Client: The target is a DUF559 domain-containing protein from unclassified Bacteroidota.

Target sequence: MNNKSDMFYGASPEIFARAKNLRKRVTDAEKNLWNYLKDGSFNGYKFRRQHPIGMFIADFYAHKLKLVIELDGNHHTDNLDVKRYDKERETLMKEWGIQTIRYPNEIALYSPIEIVKDIRKHIQTFEHNLQQSPLTKT

Starting minibinder: QESEDDKIEILYDVYDAVFPDEMSDAVEEAVFNAGSNKKDLEEAFLKAVKEEHGEKGYKAVKKALEKAQ

Folding the sequences together gives this model.
Amino acid sequence: MNNKSDMFYGASPEIFARAKNLRKRVTDAEKNLWNYLKDGSFNGYKFRRQHPIGMFIADFYAHKLKLVIELDGNHHTDNLDVKRYDKERETLMKEWGIQTIRYPNEIALYSPIEIVKDIRKHIQTFEHNLQQSPLTKT
Amino acid sequence: QESEDDKIEILYDVYDAVFPDEMSDAVEEAVFNAGSNKKDLEEAFLKAVKEEHGEKGYKAVKKALEKAQ
Repeated sequence: MNNKSDMFYGASPEIFARAKNLRKRVTDAEKNLWNYLKDGSFNGYKFRRQHPIGMFIADFYAHKLKLVIELDGNHHTDNLDVKRYDKERETLMKEWGIQTIRYPNEIALYSPIEIVKDIRKHIQTFEHNLQQSPLTKT
Repeated sequence: QESEDDKIEILYDVYDAVFPDEMSDAVEEAVFNAGSNKKDLEEAFLKAVKEEHGEKGYKAVKKALEKAQ
């Protein structure tokens, strides 16, 4: 069943069901980072957790920024099939205008301020680019 | 004038204001069940909240939703 929202990029019922299950199993790293993301101190840009995006589920997503934050807690692999899947995901996200920034779980647990600083830098760049886009069309 | 995504963001914000420590499926269930109709979207959302949190939760969320609009 198609939804008409851009926010979910055509995610299927199966993807919505998977996201629901992930919300029942929140890791300590996800909990800790969420304490820093949930208050909306990012110029009104707000993150959602375990958000469906097409065939994928983002750990944290801010739709107005088109920004995904991913925590990679237990998988560091040289498996070529995993690398090909990650490349395909990156390609689709870029086609949708979504940027992804990945962090190890220990950064979310012990240095979450570094993630907050990176998000604020991303917002500065994002808003700068918005200011330049519509004024050049005369 | 509200985009469809803006309407959905309001529902998330309303839910989070009432239940700040919980992760809700209610917004996504509403989107999935209601399609593009705003009235159906809000009704589906409040129905899902009531099923999850009972009459008390329904009333609290309904009141917060009315204030957000």

Consultant: All the structures and effects discussed here come from computation, not from experiment.

Client: What does p.Asp5Thr do in the binder's first helix?

Consultant: Predicted affinity is lower. Asp5 hydrogen-bonds to the target's Ser5 and His63 and to the backbone of its Asp6 and Met7. Threonine merely rests against His63, so the lost hydrogen bonding is the likely cost.

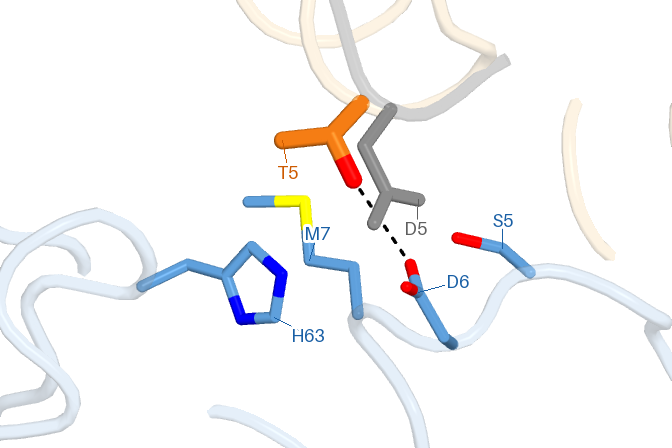
Close-up of p.Asp5Thr, with the old side chain gray, the new one orange, and target Ser5, Asp6, Met7 and His63 blue. Here and below, any dashes link polar atoms that lie close in one sampled model; the text goes by what most predictions agree on, which may be fewer bonds.

Client: And next door, p.Glu4Thr?

Consultant: Predicted affinity is essentially unchanged. Glu4 lies against target Ser5, which threonine only grazes, suggesting that this contact matters little. The starting design remains the parent sequence, on which the next variant is built.

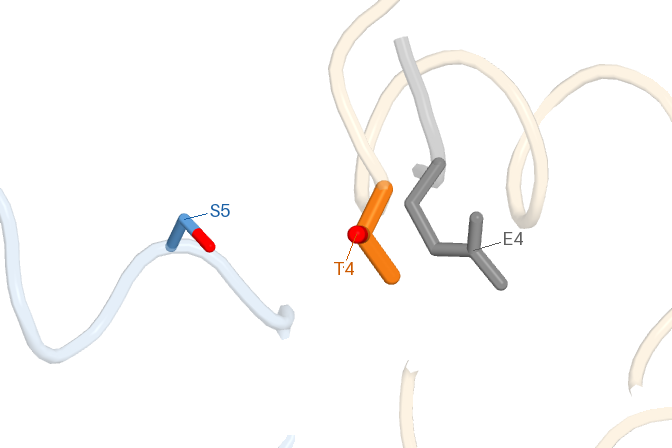
The p.Glu4Thr replacement beside target Ser5.

Client: What about p.Glu28Phe, in the second helix?

Consultant: This variant is predicted to bind more tightly and becomes the parent sequence. Glutamate forms a salt bridge with target Arg23 and touches Phe8, Phe16 and Pro52. The ring instead lies against target Ala19, Lys20, Arg23 and Pro52, while binder Met23 gains contact with target Gln50. Nonpolar packing, which the long stems of lysine and arginine can support, probably outweighs the lost bridge.

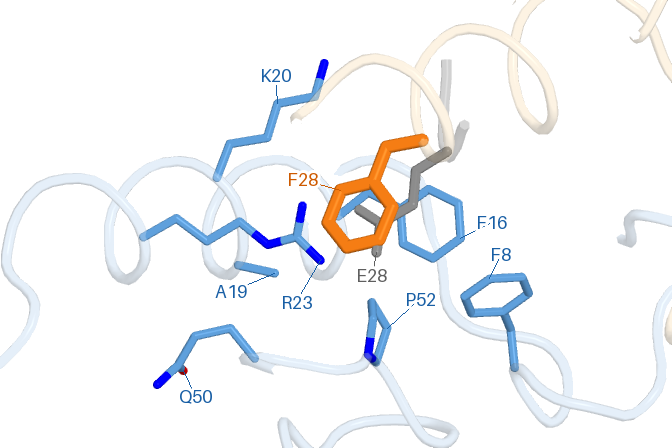
The p.Glu28Phe replacement among target Phe8, Phe16, Ala19, Lys20, Arg23 and Pro52.

Client: How does p.Met23Phe fare, in the loop between those helices?

Consultant: It lowers predicted affinity. Methionine touches target Arg23, Val26, Arg49 and Gln50, and phenylalanine keeps all but Gln50. A flexible chain may follow this surface better than a rigid ring.

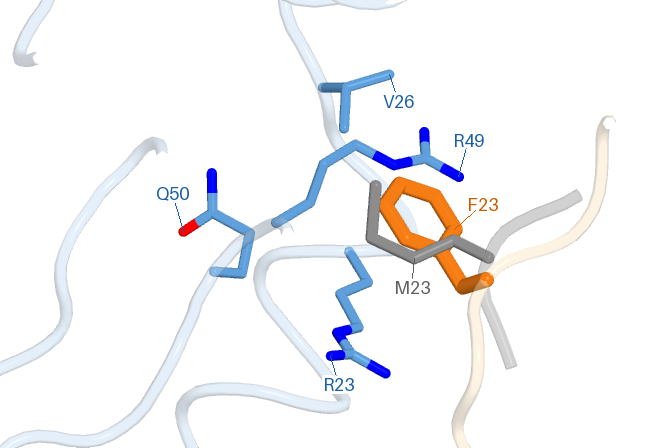
The p.Met23Phe replacement with target Arg23, Val26, Arg49 and Gln50.

Client: Back in the second helix, what happens with p.Phe28Arg?

Consultant: The variant is predicted to bind more weakly. Arginine gives up the ring's contacts and reaches only target Phe16, and other contacts rearrange along the interface. Its positive charge is plausibly unwelcome near target Lys20 and Arg23.

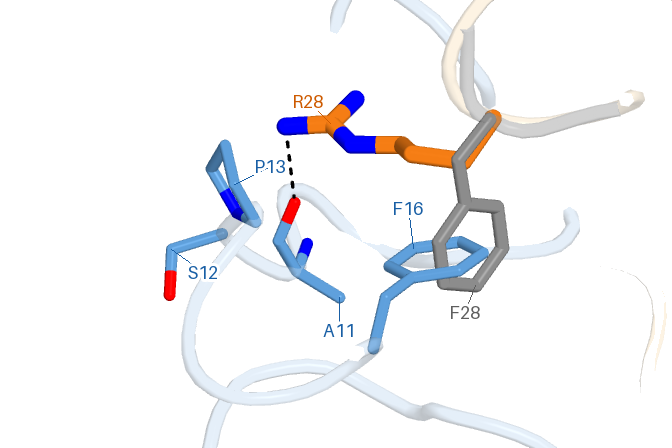
The p.Phe28Arg replacement near target Ala11, Ser12, Pro13 and Phe16, with the old binder laid onto the new pose.

Client: And p.Glu9Asp, in the first helix?

Consultant: Predicted affinity is much lower. Both acids pair with target Arg48, and aspartate even adds a backbone hydrogen bond with it. However, the shorter side chain loses contact with target Met7, and binder Phe28 parts from target Lys20. Reach appears to matter here as well as charge.

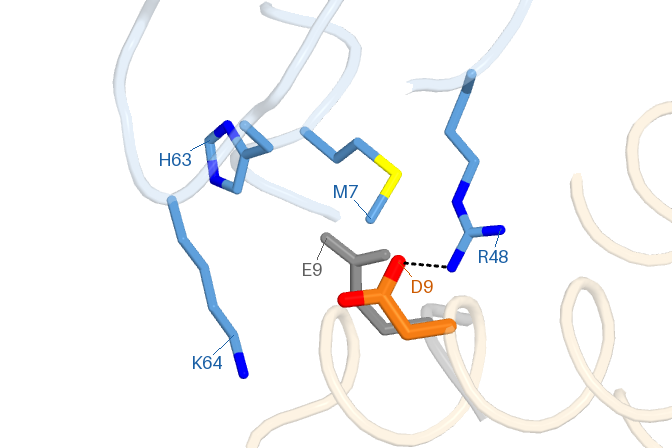
The p.Glu9Asp replacement with target Met7, Arg48, His63 and Lys64.

Client: What does the amide do in p.Asp5Asn?

Consultant: It gives lower predicted affinity. Asparagine keeps the hydrogen bond to the target's Met7 backbone but loses those to Ser5, His63 and the Asp6 backbone. The shapes are similar, so the carboxylate, with both oxygens accepting hydrogen bonds, seems to be what counts.

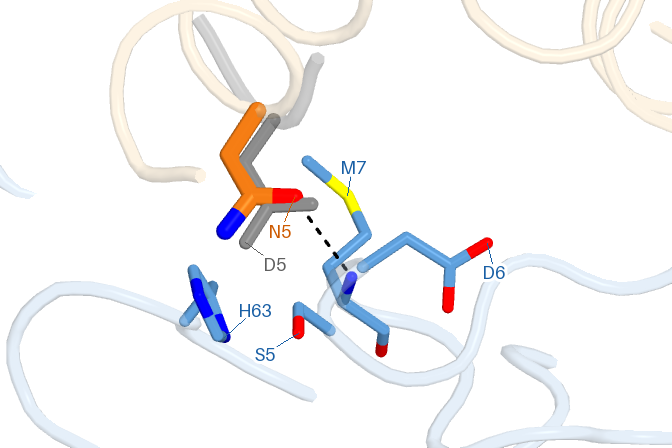
The p.Asp5Asn replacement with target Ser5, Asp6, Met7 and His63.

Client: What about p.Ser24Glu, in the loop before the second helix?

Consultant: Predicted affinity is higher, and Glu24 joins Phe28 in the parent sequence. Serine's backbone hydrogen bond with target Arg23 gives way to a salt bridge, although binder Met23 loses target Gln50. The gain probably comes from giving Arg23 an acidic partner in place of the one removed at binder position 28.

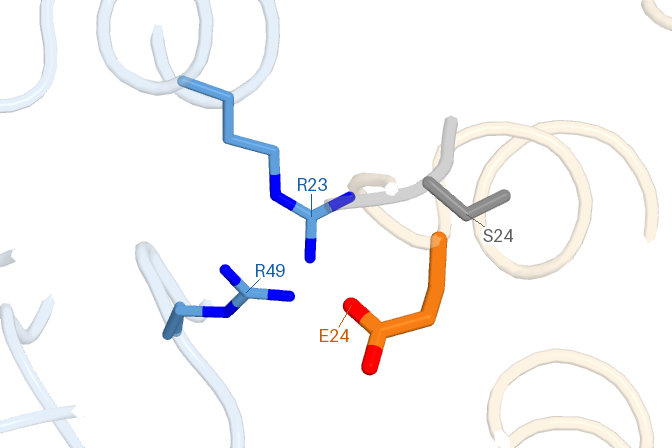
The p.Ser24Glu replacement beside target Arg23 and Arg49.

Client: How does p.Asp5Tyr compare with that parent sequence?

Consultant: It is predicted to bind far more weakly. Tyrosine leans on target Met7, His63 and Lys64 but makes none of aspartate's hydrogen bonds. Bulk is apparently no substitute for a polar fit at this site.

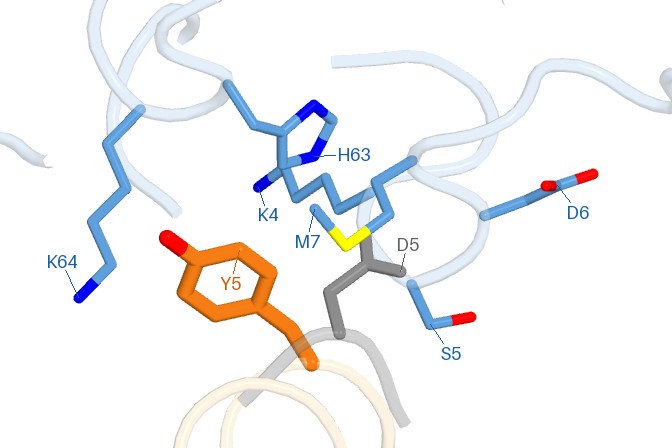
The p.Asp5Tyr replacement with target Ser5, Asp6, Met7, His63 and Lys64.

Client: And p.Glu29Phe, in the second helix?

Consultant: Predicted affinity falls sharply. The salt bridge to target Lys20 disappears, and the new ring finds no lasting partner. Binder Phe28 also loses contact with that lysine, so Glu29 may help hold it in place for packing.

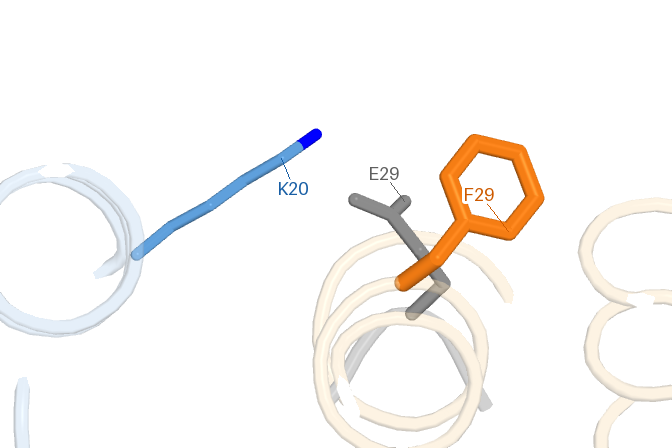
The p.Glu29Phe replacement beside target Lys20.

Client: With Glu24 present, what does the reversal p.Phe28Glu do?

Consultant: Predicted affinity is lower. In this parent sequence, the ring covers target Phe8 and Phe16 as well as Ala19, Lys20, Arg23 and Pro52. Glutamate covers less, and while it regains its bridge to Arg23, binder Glu24 loses its own. The two acids may compete for that arginine.

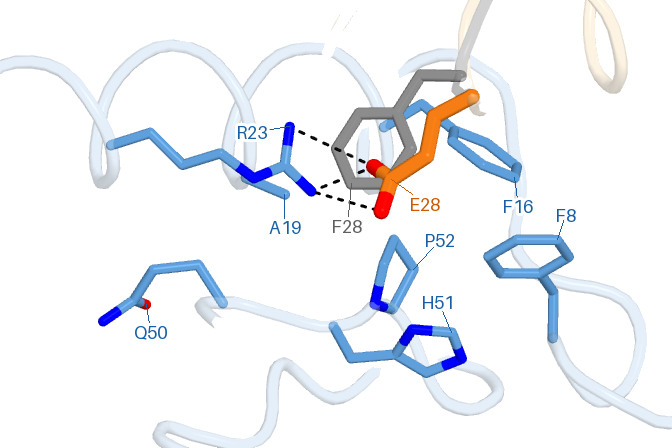
The p.Phe28Glu replacement among target Phe8, Phe16, Ala19, Arg23 and Pro52.

Client: What happens with p.Tyr12Glu, in the first helix?

Consultant: This variant is predicted to bind much more weakly. Tyrosine lies against target Arg48, whereas glutamate forms a salt bridge with it and also touches Lys46. Binder Asp13 and Asp16 then lose their bridges to Arg48, and binder Glu9 leaves target Met7. Despite new bridges to target Lys46 and Lys64, another acid seems to disrupt an already well-supplied network.

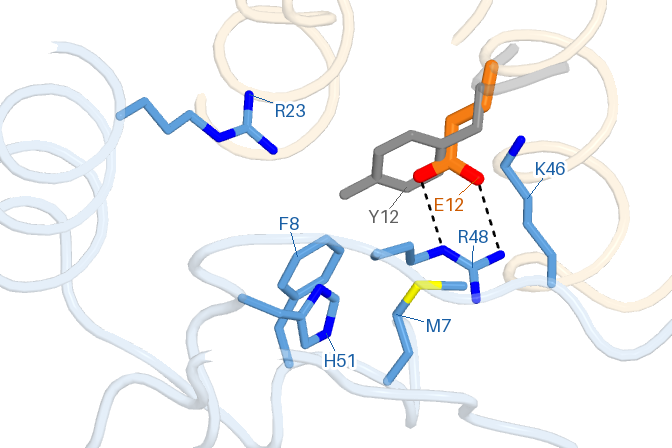
The p.Tyr12Glu replacement with target Met7, Phe8, Lys46 and Arg48.

Client: And p.Asp16Asn, one turn along?

Consultant: Predicted affinity drops. Aspartate's salt bridge to target Arg48 dwindles to a glancing contact, which suggests that the charge is useful here. Binder Phe28 also loses target Phe8, though binder Met23 picks up target Val26.

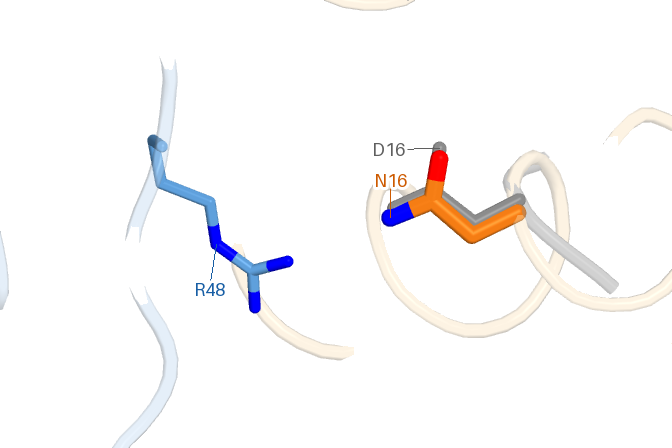
The p.Asp16Asn replacement beside target Arg48.

Client: What about the charge reversal p.Glu4Arg, early in that helix?

Consultant: It is predicted to bind more tightly, so Arg4 enters the parent sequence. Glutamate touches target Lys4 and Ser5, whereas arginine forms a salt bridge with target Asp6, which binder Ile8 now touches too. The new charge pair likely more than repays binder Asp5's lost hydrogen bonds to target Ser5 and the Asp6 backbone.

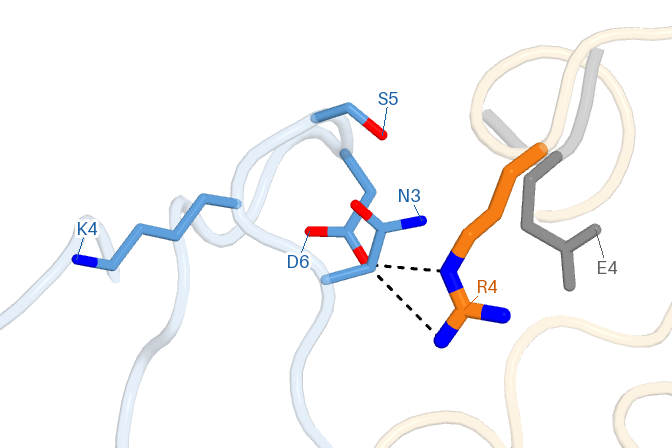
The p.Glu4Arg replacement with target Asn3, Lys4, Ser5 and Asp6.

Client: And p.Glu51Lys, in the third helix?

Consultant: Predicted affinity stays about the same. Neither side chain has a persistent contact with the target, which probably explains the indifference. The parent sequence keeps Glu51.

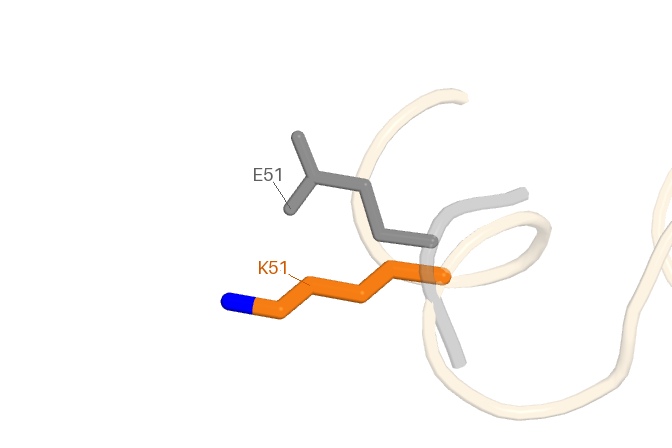
The p.Glu51Lys replacement, with no target residue close enough to draw.

Client: How does p.Met23Phe fare in the current parent sequence?

Consultant: Here predicted affinity is much lower. Methionine spans target Arg23 and Arg49, but the ring touches only Arg23, and binder Glu24 loses its salt bridge. Disturbing that neighbour may be why the penalty is larger than before.

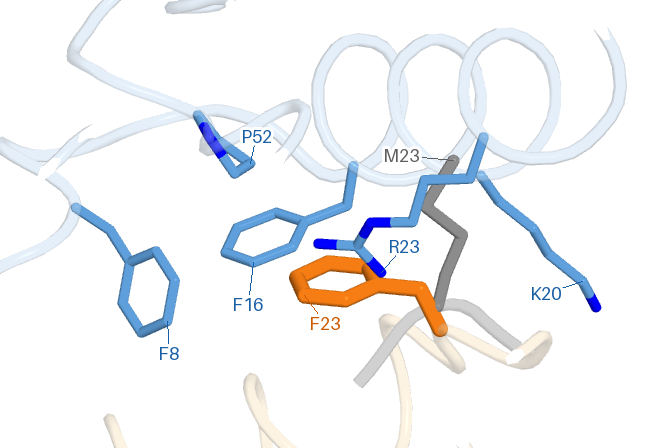
The p.Met23Phe replacement near target Phe8, Phe16, Lys20, Arg23 and Pro52, with the old binder laid onto the new pose.

Client: What does p.Phe32Val do in the second helix?

Consultant: The variant is predicted to bind far more weakly. Phenylalanine rests on target Pro13, while valine only brushes Asp6 and Phe8, and the binder shifts position. Bridges form to target Lys64, but binder Asp16 and Glu24 lose theirs. The large ring may help set the binder's orientation.

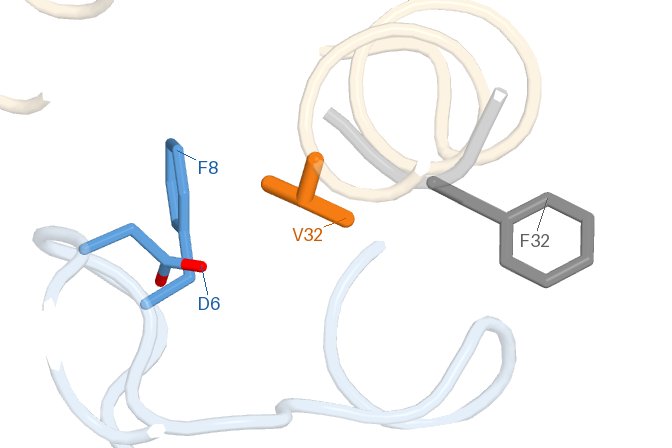
The p.Phe32Val replacement near target Asp6 and Phe8, with the old binder laid onto the new pose.

Client: And p.Asn37Ser, in the loop after that helix?

Consultant: There is no appreciable change in predicted affinity. Neither residue engages the target consistently, and the replacement is not carried forward.

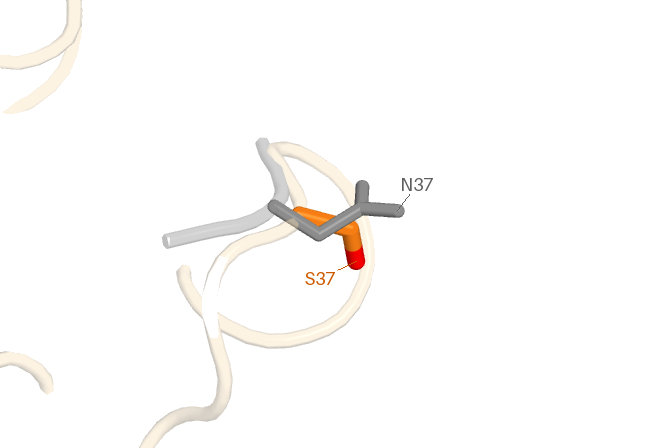
The p.Asn37Ser replacement, with no target residue near enough to show.

Client: What about p.Asp21Gly, in the loop after the first helix?

Consultant: Predicted affinity is much lower. Direct contacts don't explain it, since neither residue holds on to the target in this background. Glycine may loosen the loop, and contacts do rearrange elsewhere: binder Asp5 loses its packing against target Met7, and binder Ile8 leaves target Asp6 and Phe8.

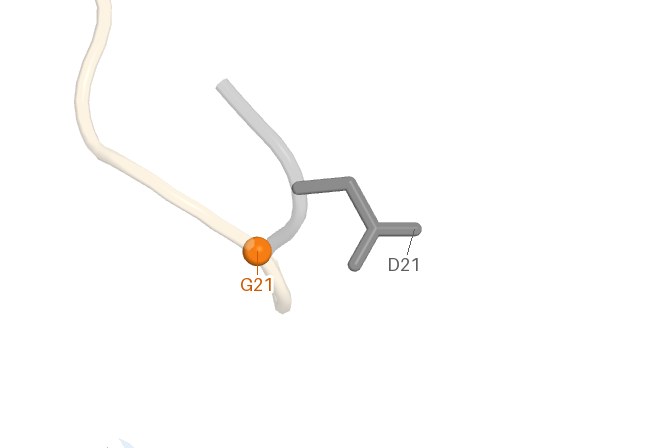
The p.Asp21Gly replacement, with no target residue within drawing range.

Client: Which design comes out best overall?

Consultant: The one carrying p.Glu4Arg + p.Ser24Glu + p.Glu28Phe. It is predicted to bind far more tightly than the start, and its interface is modelled with confidence.

Final sequence: QESRDDKIEILYDVYDAVFPDEMEDAVFEAVFNAGSNKKDLEEAFLKAVKEEHGEKGYKAVKKALEKAQ

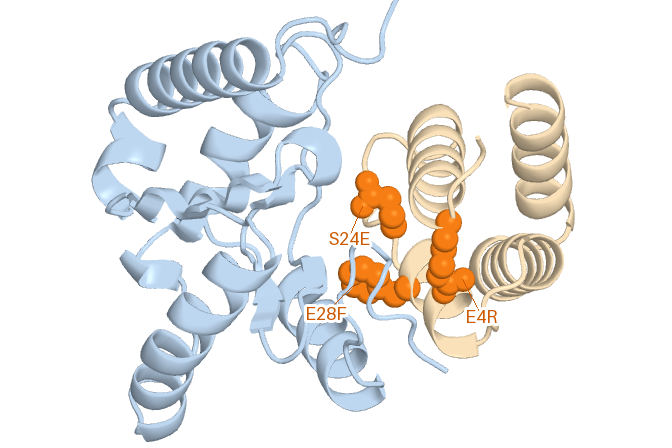
The whole final complex, with the target pale blue, the binder pale orange, and side chains that differ from the start as orange spheres.

Client: So what does this target want from a binder?

Consultant: The predictions favor well-placed acids facing its basic residues. Binder Glu9, Asp13 and Asp16 surround target Arg48, with Asp13 also reaching target Lys46. Binder Glu24 and Asp25 pair with target Arg23, and binder Glu29 with target Lys20. Near the target's N-terminus, its Asp6 favors a positive partner, binder Arg4, while its Met7 backbone and nearby His63 favor hydrogen bonds with binder Asp5.

They also favor nonpolar packing: binder Phe28 in the patch between target Phe16, Ala19 and Pro52, binder Phe32 on target Pro13, and binder Tyr12 and flexible Met23 against target arginines. Binder Ile8 and Val31 cover target Phe8, though no variant tests them.

On the binder, the predictions argue against shortening Glu9 or Phe32, neutralizing Asp5 or Asp16, putting rings at 5, 23 or 29, placing an acid at 12 or either charge at 28, and introducing glycine at 21. The replacements tried at 37 and 51, away from the interface, make little difference.